# Shaping a minibinder against a WYL domain-containing protein

A tryptophan stands out at this site on a WYL domain-containing protein from Clavibacter michiganensis, offering a broad aromatic ring for a binder to lean on. Around it lie strands and the target's acidic N-terminal loop.

Target sequence: MSEGFDFKEVIDAREVIVFEYDGLPRRAEPATYGINSKGNIVLRACLVDGQSKTRTLPCWELYSVSKMVNTGATGQHFTDFTVAGYKRNDSQIATIWAEH

Starting minibinder, 82 residues: NISNMSASEREELRERLTAEAKRLAEKILRVLKEKGDIPPDLRKEAEKTAEGIMIALAKGNVKISALRHAIEHLRETLAKIQ

A model of the two together, with the target as the first chain:
Amino acid sequence: MSEGFDFKEVIDAREVIVFEYDGLPRRAEPATYGINSKGNIVLRACLVDGQSKTRTLPCWELYSVSKMVNTGATGQHFTDFTVAGYKRNDSQIATIWAEH
Amino acid sequence: NISNMSASEREELRERLTAEAKRLAEKILRVLKEKGDIPPDLRKEAEKTAEGIMIALAKGNVKISALRHAIEHLRETLAKIQ
């Protein structure tokens, strides 16, 4: 189990991340991290490069952390999310550990 | 630093943190059963937090950093209701 990565740190730093999800490469701006009402640890992020199975990029996505593979910080930072519509108190994340 | 720990040491730490998170979540649920004077919004928040974390722990494979965040949150919640 990889234990060096902490989603709160990249959210606080506004640092772009990369990972694989459902076999597809993802480059995303991380926004909100916590637990949903079903007990899944999740990340809301703005997907800015790579692929989505269902959406045209850039787009907002909600990822299950357990399905994220090879997650890493890129060293690149962002100021504003590429897609509008970021909201605090994300209603799909019942318990929030980090947000902007 | 976690990156300096052996795989065996990391797994042992993960197990200890998992047990502590379970203990805290269970204590919150017990306090909620035993005390009748907890404000309704706080009761709902505390129940949601403890139950959500228990479900996450039951699924397994929770990273150490997430366990630390969970424990911190559970401790804060317990302090509000005791």

All structures here, and all verdicts on whether binding rises, falls or holds, are computed rather than measured.

The binder's third helix rests on target Trp97, its second helix crosses target Gly39, and the connecting loop meets the target's N-terminus. Each variant is made from and compared with the template, the best design so far. Residues belong to the binder unless marked as the target's.

## The helices over target Gly39 and Trp97

The predicted binding outcome for lysine 59 to asparagine with alanine 66 to lysine is a large loss. In the template, Lys59 hydrogen-bonds to the target's Asn40 and Lys38 backbone, while Ala66 sits against target Trp97. The variant cannot be placed reliably. Shortening one side chain may break hydrogen bonds, and lengthening the other may bury a charge.

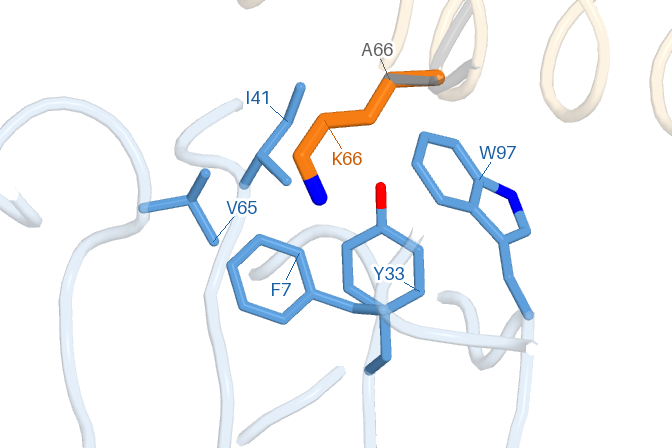
Alanine 66 to lysine overlaid on the template's pose, with the old side chain gray, the new one orange, and target residues including Tyr33 and Trp97 blue. Only one of the repeated predictions is pictured each time, with dashes for its possible hydrogen bonds; some don't hold up in repeat predictions, and the text doesn't count them.

Alanine 56 to glutamate with histidine 69 to phenylalanine is expected to make the binder far less potent. Ala56 lies against target Gly39, while His69 touches target Lys8 and Trp97 and hydrogen-bonds to target Asp6. No dependable pose emerges. Phenylalanine cannot make that hydrogen bond, and glutamate may be hard to accommodate against the strand.

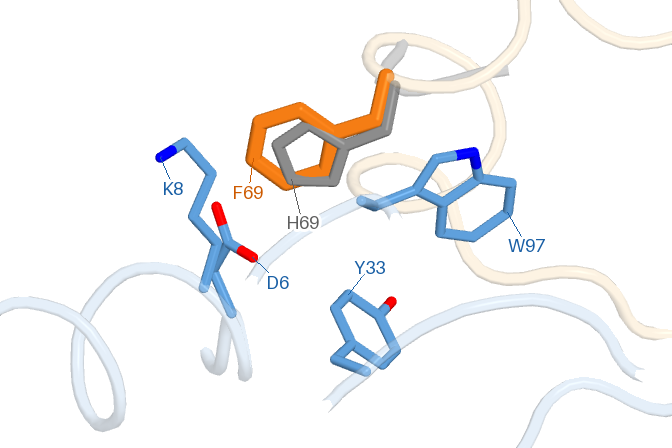
Histidine 69 to phenylalanine overlaid on the template's pose, near target Asp6, Lys8 and Trp97.

## Around the connecting loop

The modelled consequence of isoleucine 2 to glutamate with lysine 63 to serine is preserved binding. Position 2 lets go of target Glu3. Ser63 picks up that residue in place of lysine's contacts with the target's Met1 and Ser2 backbone, and His73 gains contact with target Trp97. The old loop contacts seem replaceable, but the template stays.

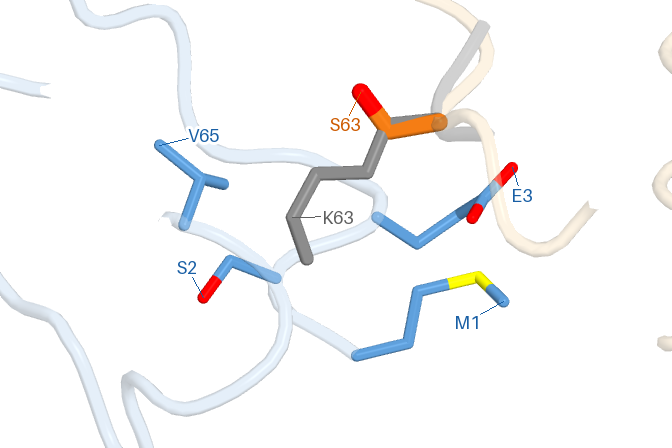
Lysine 63 to serine, near target Met1, Ser2 and Glu3.

For valine 62 to alanine with lysine 63 to tyrosine, the computed outcome is a large loss. Val62 only grazes target Ile41, and the variant has no trustworthy pose. Valine may support the loop's shape, or tyrosine may fit poorly beside the target's N-terminus.

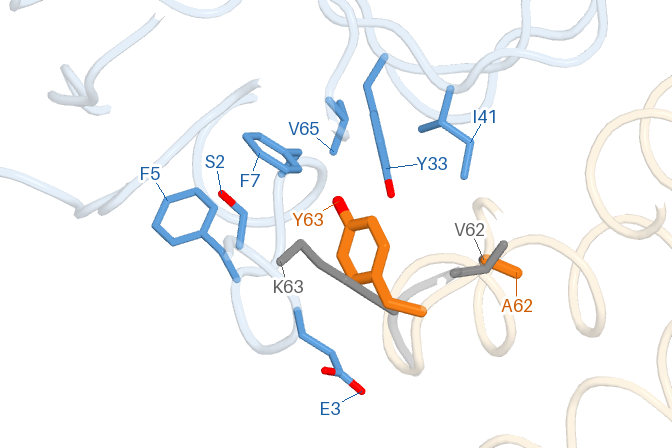
Valine 62 to alanine and lysine 63 to tyrosine, near target Glu3 and Ile41.

Lysine 63 to arginine with alanine 66 to lysine is predicted to leave the binder far less potent. Arginine keeps the loop's charge, yet no convincing complex forms. Both variants carrying Lys66 fare badly, which casts suspicion on a charge beside target Trp97 without isolating it.

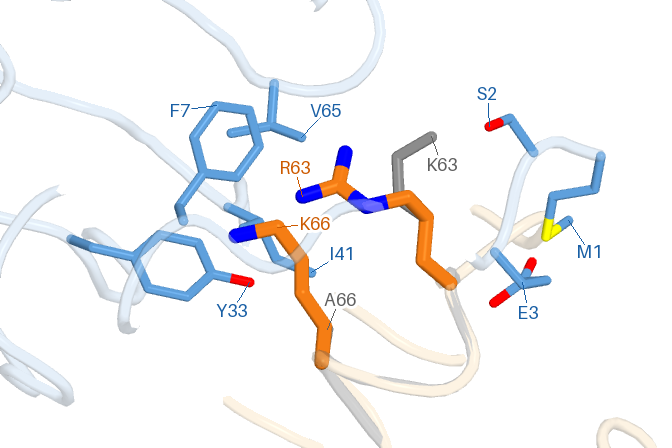
Lysine 63 to arginine and alanine 66 to lysine overlaid on the template's pose, near target Glu3, Tyr33 and Ile41.

The expected consequence of lysine 63 to histidine with alanine 70 to phenylalanine is greatly weakened binding. Ala70, on the third helix, presses its methyl group against target Trp97. The variant's placement is uncertain, but a phenyl ring could push the helix away.

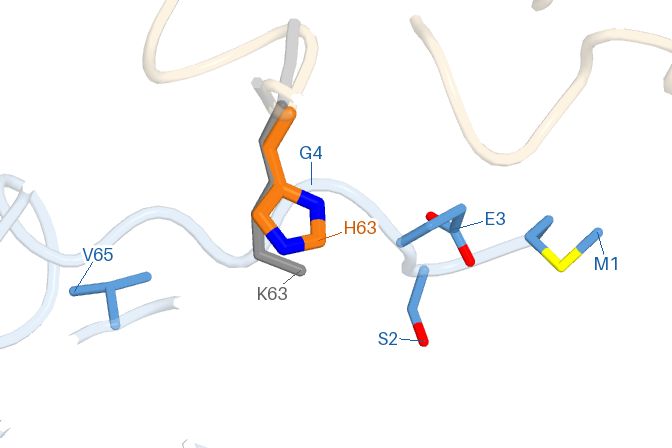
Lysine 63 to histidine, near target Met1, Ser2 and Glu3.

## Along the target's N-terminal loop

The predicted outcome for serine 65 to methionine is a large gain. Ser65, early in the third helix, hydrogen-bonds to the target's Phe5 backbone and touches target Asp6. Met65 instead lies along target Gly4, Phe5 and Asp6 and forms a backbone-to-backbone hydrogen bond with target Glu3. Its long, flexible side chain plausibly settles this loop against the binder. Ile2 and Lys63 also gain contacts there, although Arg10 leaves target Glu3. This variant becomes the template.

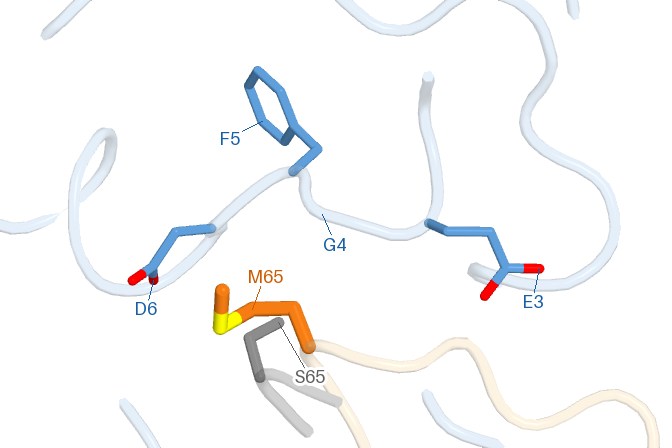
Serine 65 to methionine, near target Glu3, Gly4, Phe5 and Asp6.

Arginine 14 to glutamine with lysine 63 to leucine is modelled as making the binder less potent. The first helix loses Arg14's salt bridge to target Glu3. Leu63 still touches that glutamate but lacks lysine's hydrogen bonds to the target's Ser2 and Met68 backbone. Arg10 forms a replacement salt bridge, apparently too little compensation when Lys48 and Ile64 also lose hydrogen bonds.

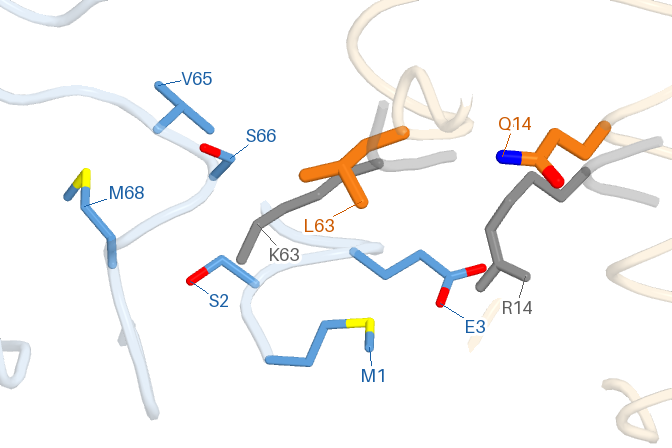
Arginine 14 to glutamine and lysine 63 to leucine, near target Ser2, Glu3 and Met68.

The computed consequence of arginine 10 to lysine is preserved binding. Arg10 rests against target Met1, which lysine merely brushes. The charge is retained, and that contact seems to matter little. The template keeps arginine.

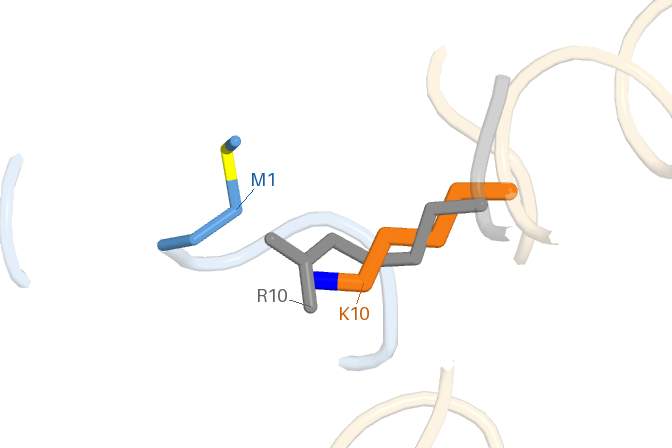
Arginine 10 to lysine, near target Met1.

For lysine 63 to asparagine with alanine 70 to phenylalanine, the predicted outcome is a large loss. No reliable pose shows what becomes of Lys63's hydrogen bonds or Ala70's contact with target Trp97. Phe70 now accompanies a steep drop with different partners, consistent with crowding at the tryptophan.

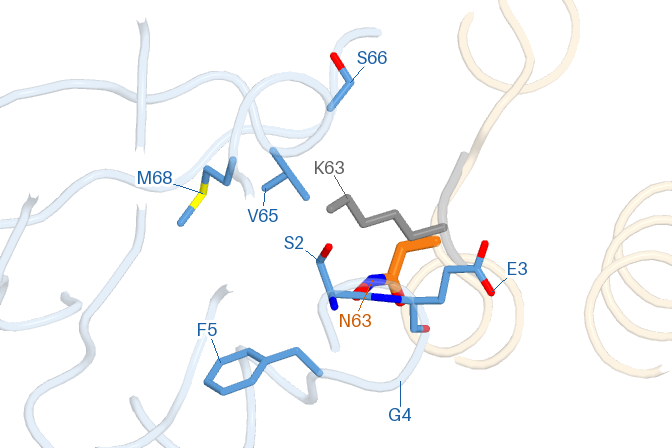
Lysine 63 to asparagine, near target Ser2, Glu3 and Met68.

## The faces of the second and third helices

Lysine 48 to glutamate with isoleucine 55 to methionine is expected to leave the binder about equally potent. Glu48 gives up lysine's hydrogen bond to the target's Ala94 backbone and only skims target Thr95, while position 55 shifts from target Gly39 to target Lys38. Either that bond is dispensable or the mutations offset each other. Neither is kept.

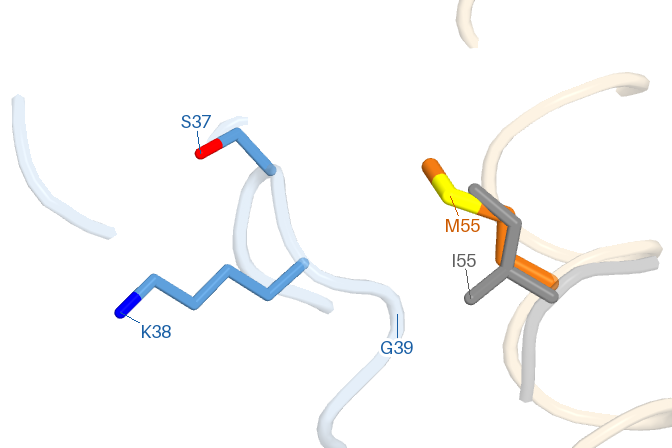
Isoleucine 55 to methionine, near target Ser37, Lys38 and Gly39.

The modelled consequence of isoleucine 64 to asparagine with methionine 65 to arginine is greatly weakened binding. Arg65 gains a salt bridge to target Asp6 but no longer touches target Phe5. Asn64 loses isoleucine's packing and backbone hydrogen bonds with target Glu3, and Arg14's salt bridge disappears. A new charge pair apparently cannot repay a loosened grip on the loop.

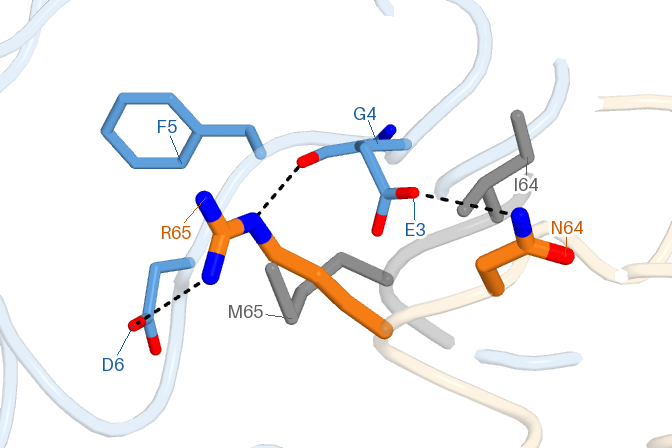
Isoleucine 64 to asparagine and methionine 65 to arginine, near target Glu3, Phe5 and Asp6.

The computed outcome for isoleucine 55 to lysine with lysine 63 to alanine is a gain. Lys55 keeps contact with target Gly39, adds target Lys38 and hydrogen-bonds to the target's Ser37 backbone. Ala63 retains only target Glu3, and Lys59 trades a hydrogen bond for contact with target Gly39. Lysine's reach may outweigh those losses, though either mutation could be responsible. Both enter the template.

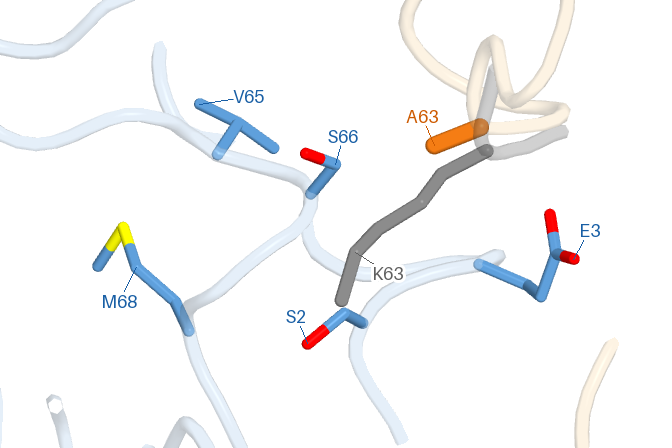
Lysine 63 to alanine, near target Ser2, Glu3 and Met68.

Alanine 70 to asparagine is predicted to render the binder far less potent. With the methyl group facing target Trp97 replaced by a larger, polar amide, no credible pose remains. This lone mutation, alongside the phenylalanine variants, suggests there is little spare room here.

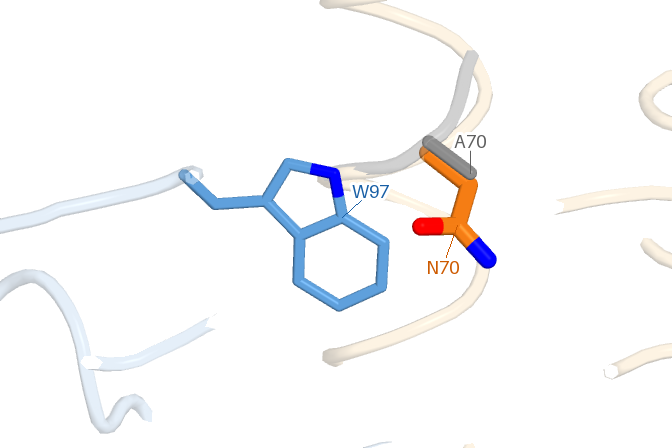
Alanine 70 to asparagine, near target Trp97.

The expected consequence of glycine 52 to leucine with alanine 56 to valine is strengthened binding. Gly52 scarcely reaches target Ile35, whereas leucine covers target Ile35 and Ser37. One helical turn along, Val56 keeps target Gly39 and adds target Ile35 and Ile41. Together they probably fill a gap over this hydrophobic patch, and replacing glycine may steady the helix. Both are carried forward.

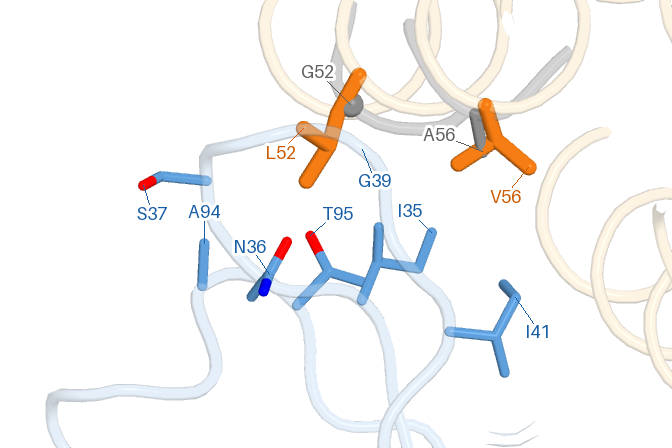
Glycine 52 to leucine and alanine 56 to valine, near target Ile35, Ser37, Gly39 and Ile41.

For alanine 66 to histidine, the predicted outcome is a wash. Ala66 now touches target Ile41; histidine adds target Phe7 and a hydrogen bond to target Tyr33. However, Leu52 loses target Ile35 and Lys55 loses target Lys38, perhaps cancelling the benefit. Since a ring fits, size alone is unlikely to explain the Lys66 variants. The template keeps alanine.

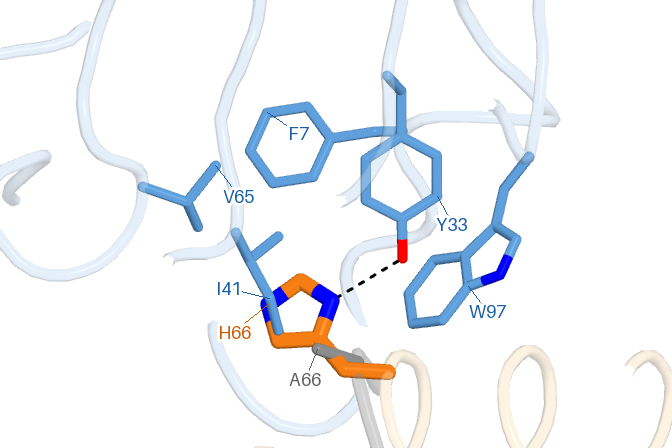
Alanine 66 to histidine, near target Phe7, Tyr33 and Ile41.

## The whole interface

The best design carries Leu52, Lys55, Val56, Ala63 and Met65, and is predicted to bind far better than the start.

Final sequence: NISNMSASEREELRERLTAEAKRLAEKILRVLKEKGDIPPDLRKEAEKTAELIMKVLAKGNVAIMALRHAIEHLRETLAKIQ

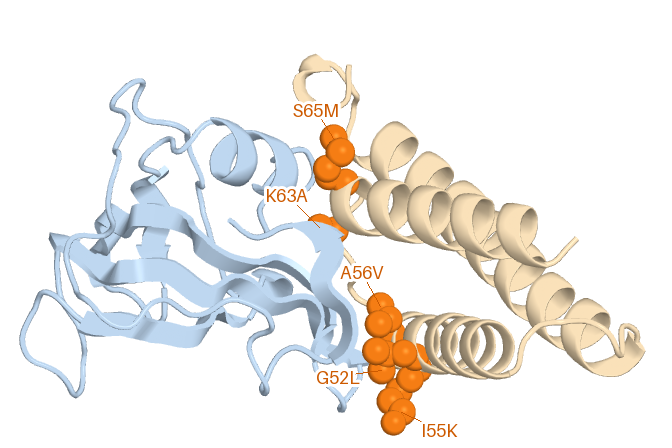
The final complex, with the target pale blue, the binder pale orange and side chains that differ from the start as orange spheres.

Along the target's N-terminal loop, the predictions favor methionine at 65, the only mutation shown to help on its own, supported by Ile64's backbone hydrogen bonds and a positive Arg14 beside target Glu3. Over the target's Ile35 to Ile41 stretch, they favor hydrophobic side chains at 52 and 56 and a long hydrogen-bond donor at 55, the last tested together with alanine at 63. At target Trp97, they favor a small alanine at 70, flanked by hydrogen-bonding histidines at 69 and 73.

The predictions argue most clearly against enlarging position 70. With less certainty, because these mutations come in pairs, they also discourage lysine at 66, glutamate at 56, phenylalanine at 69, and polar replacements for Ile64 and Met65.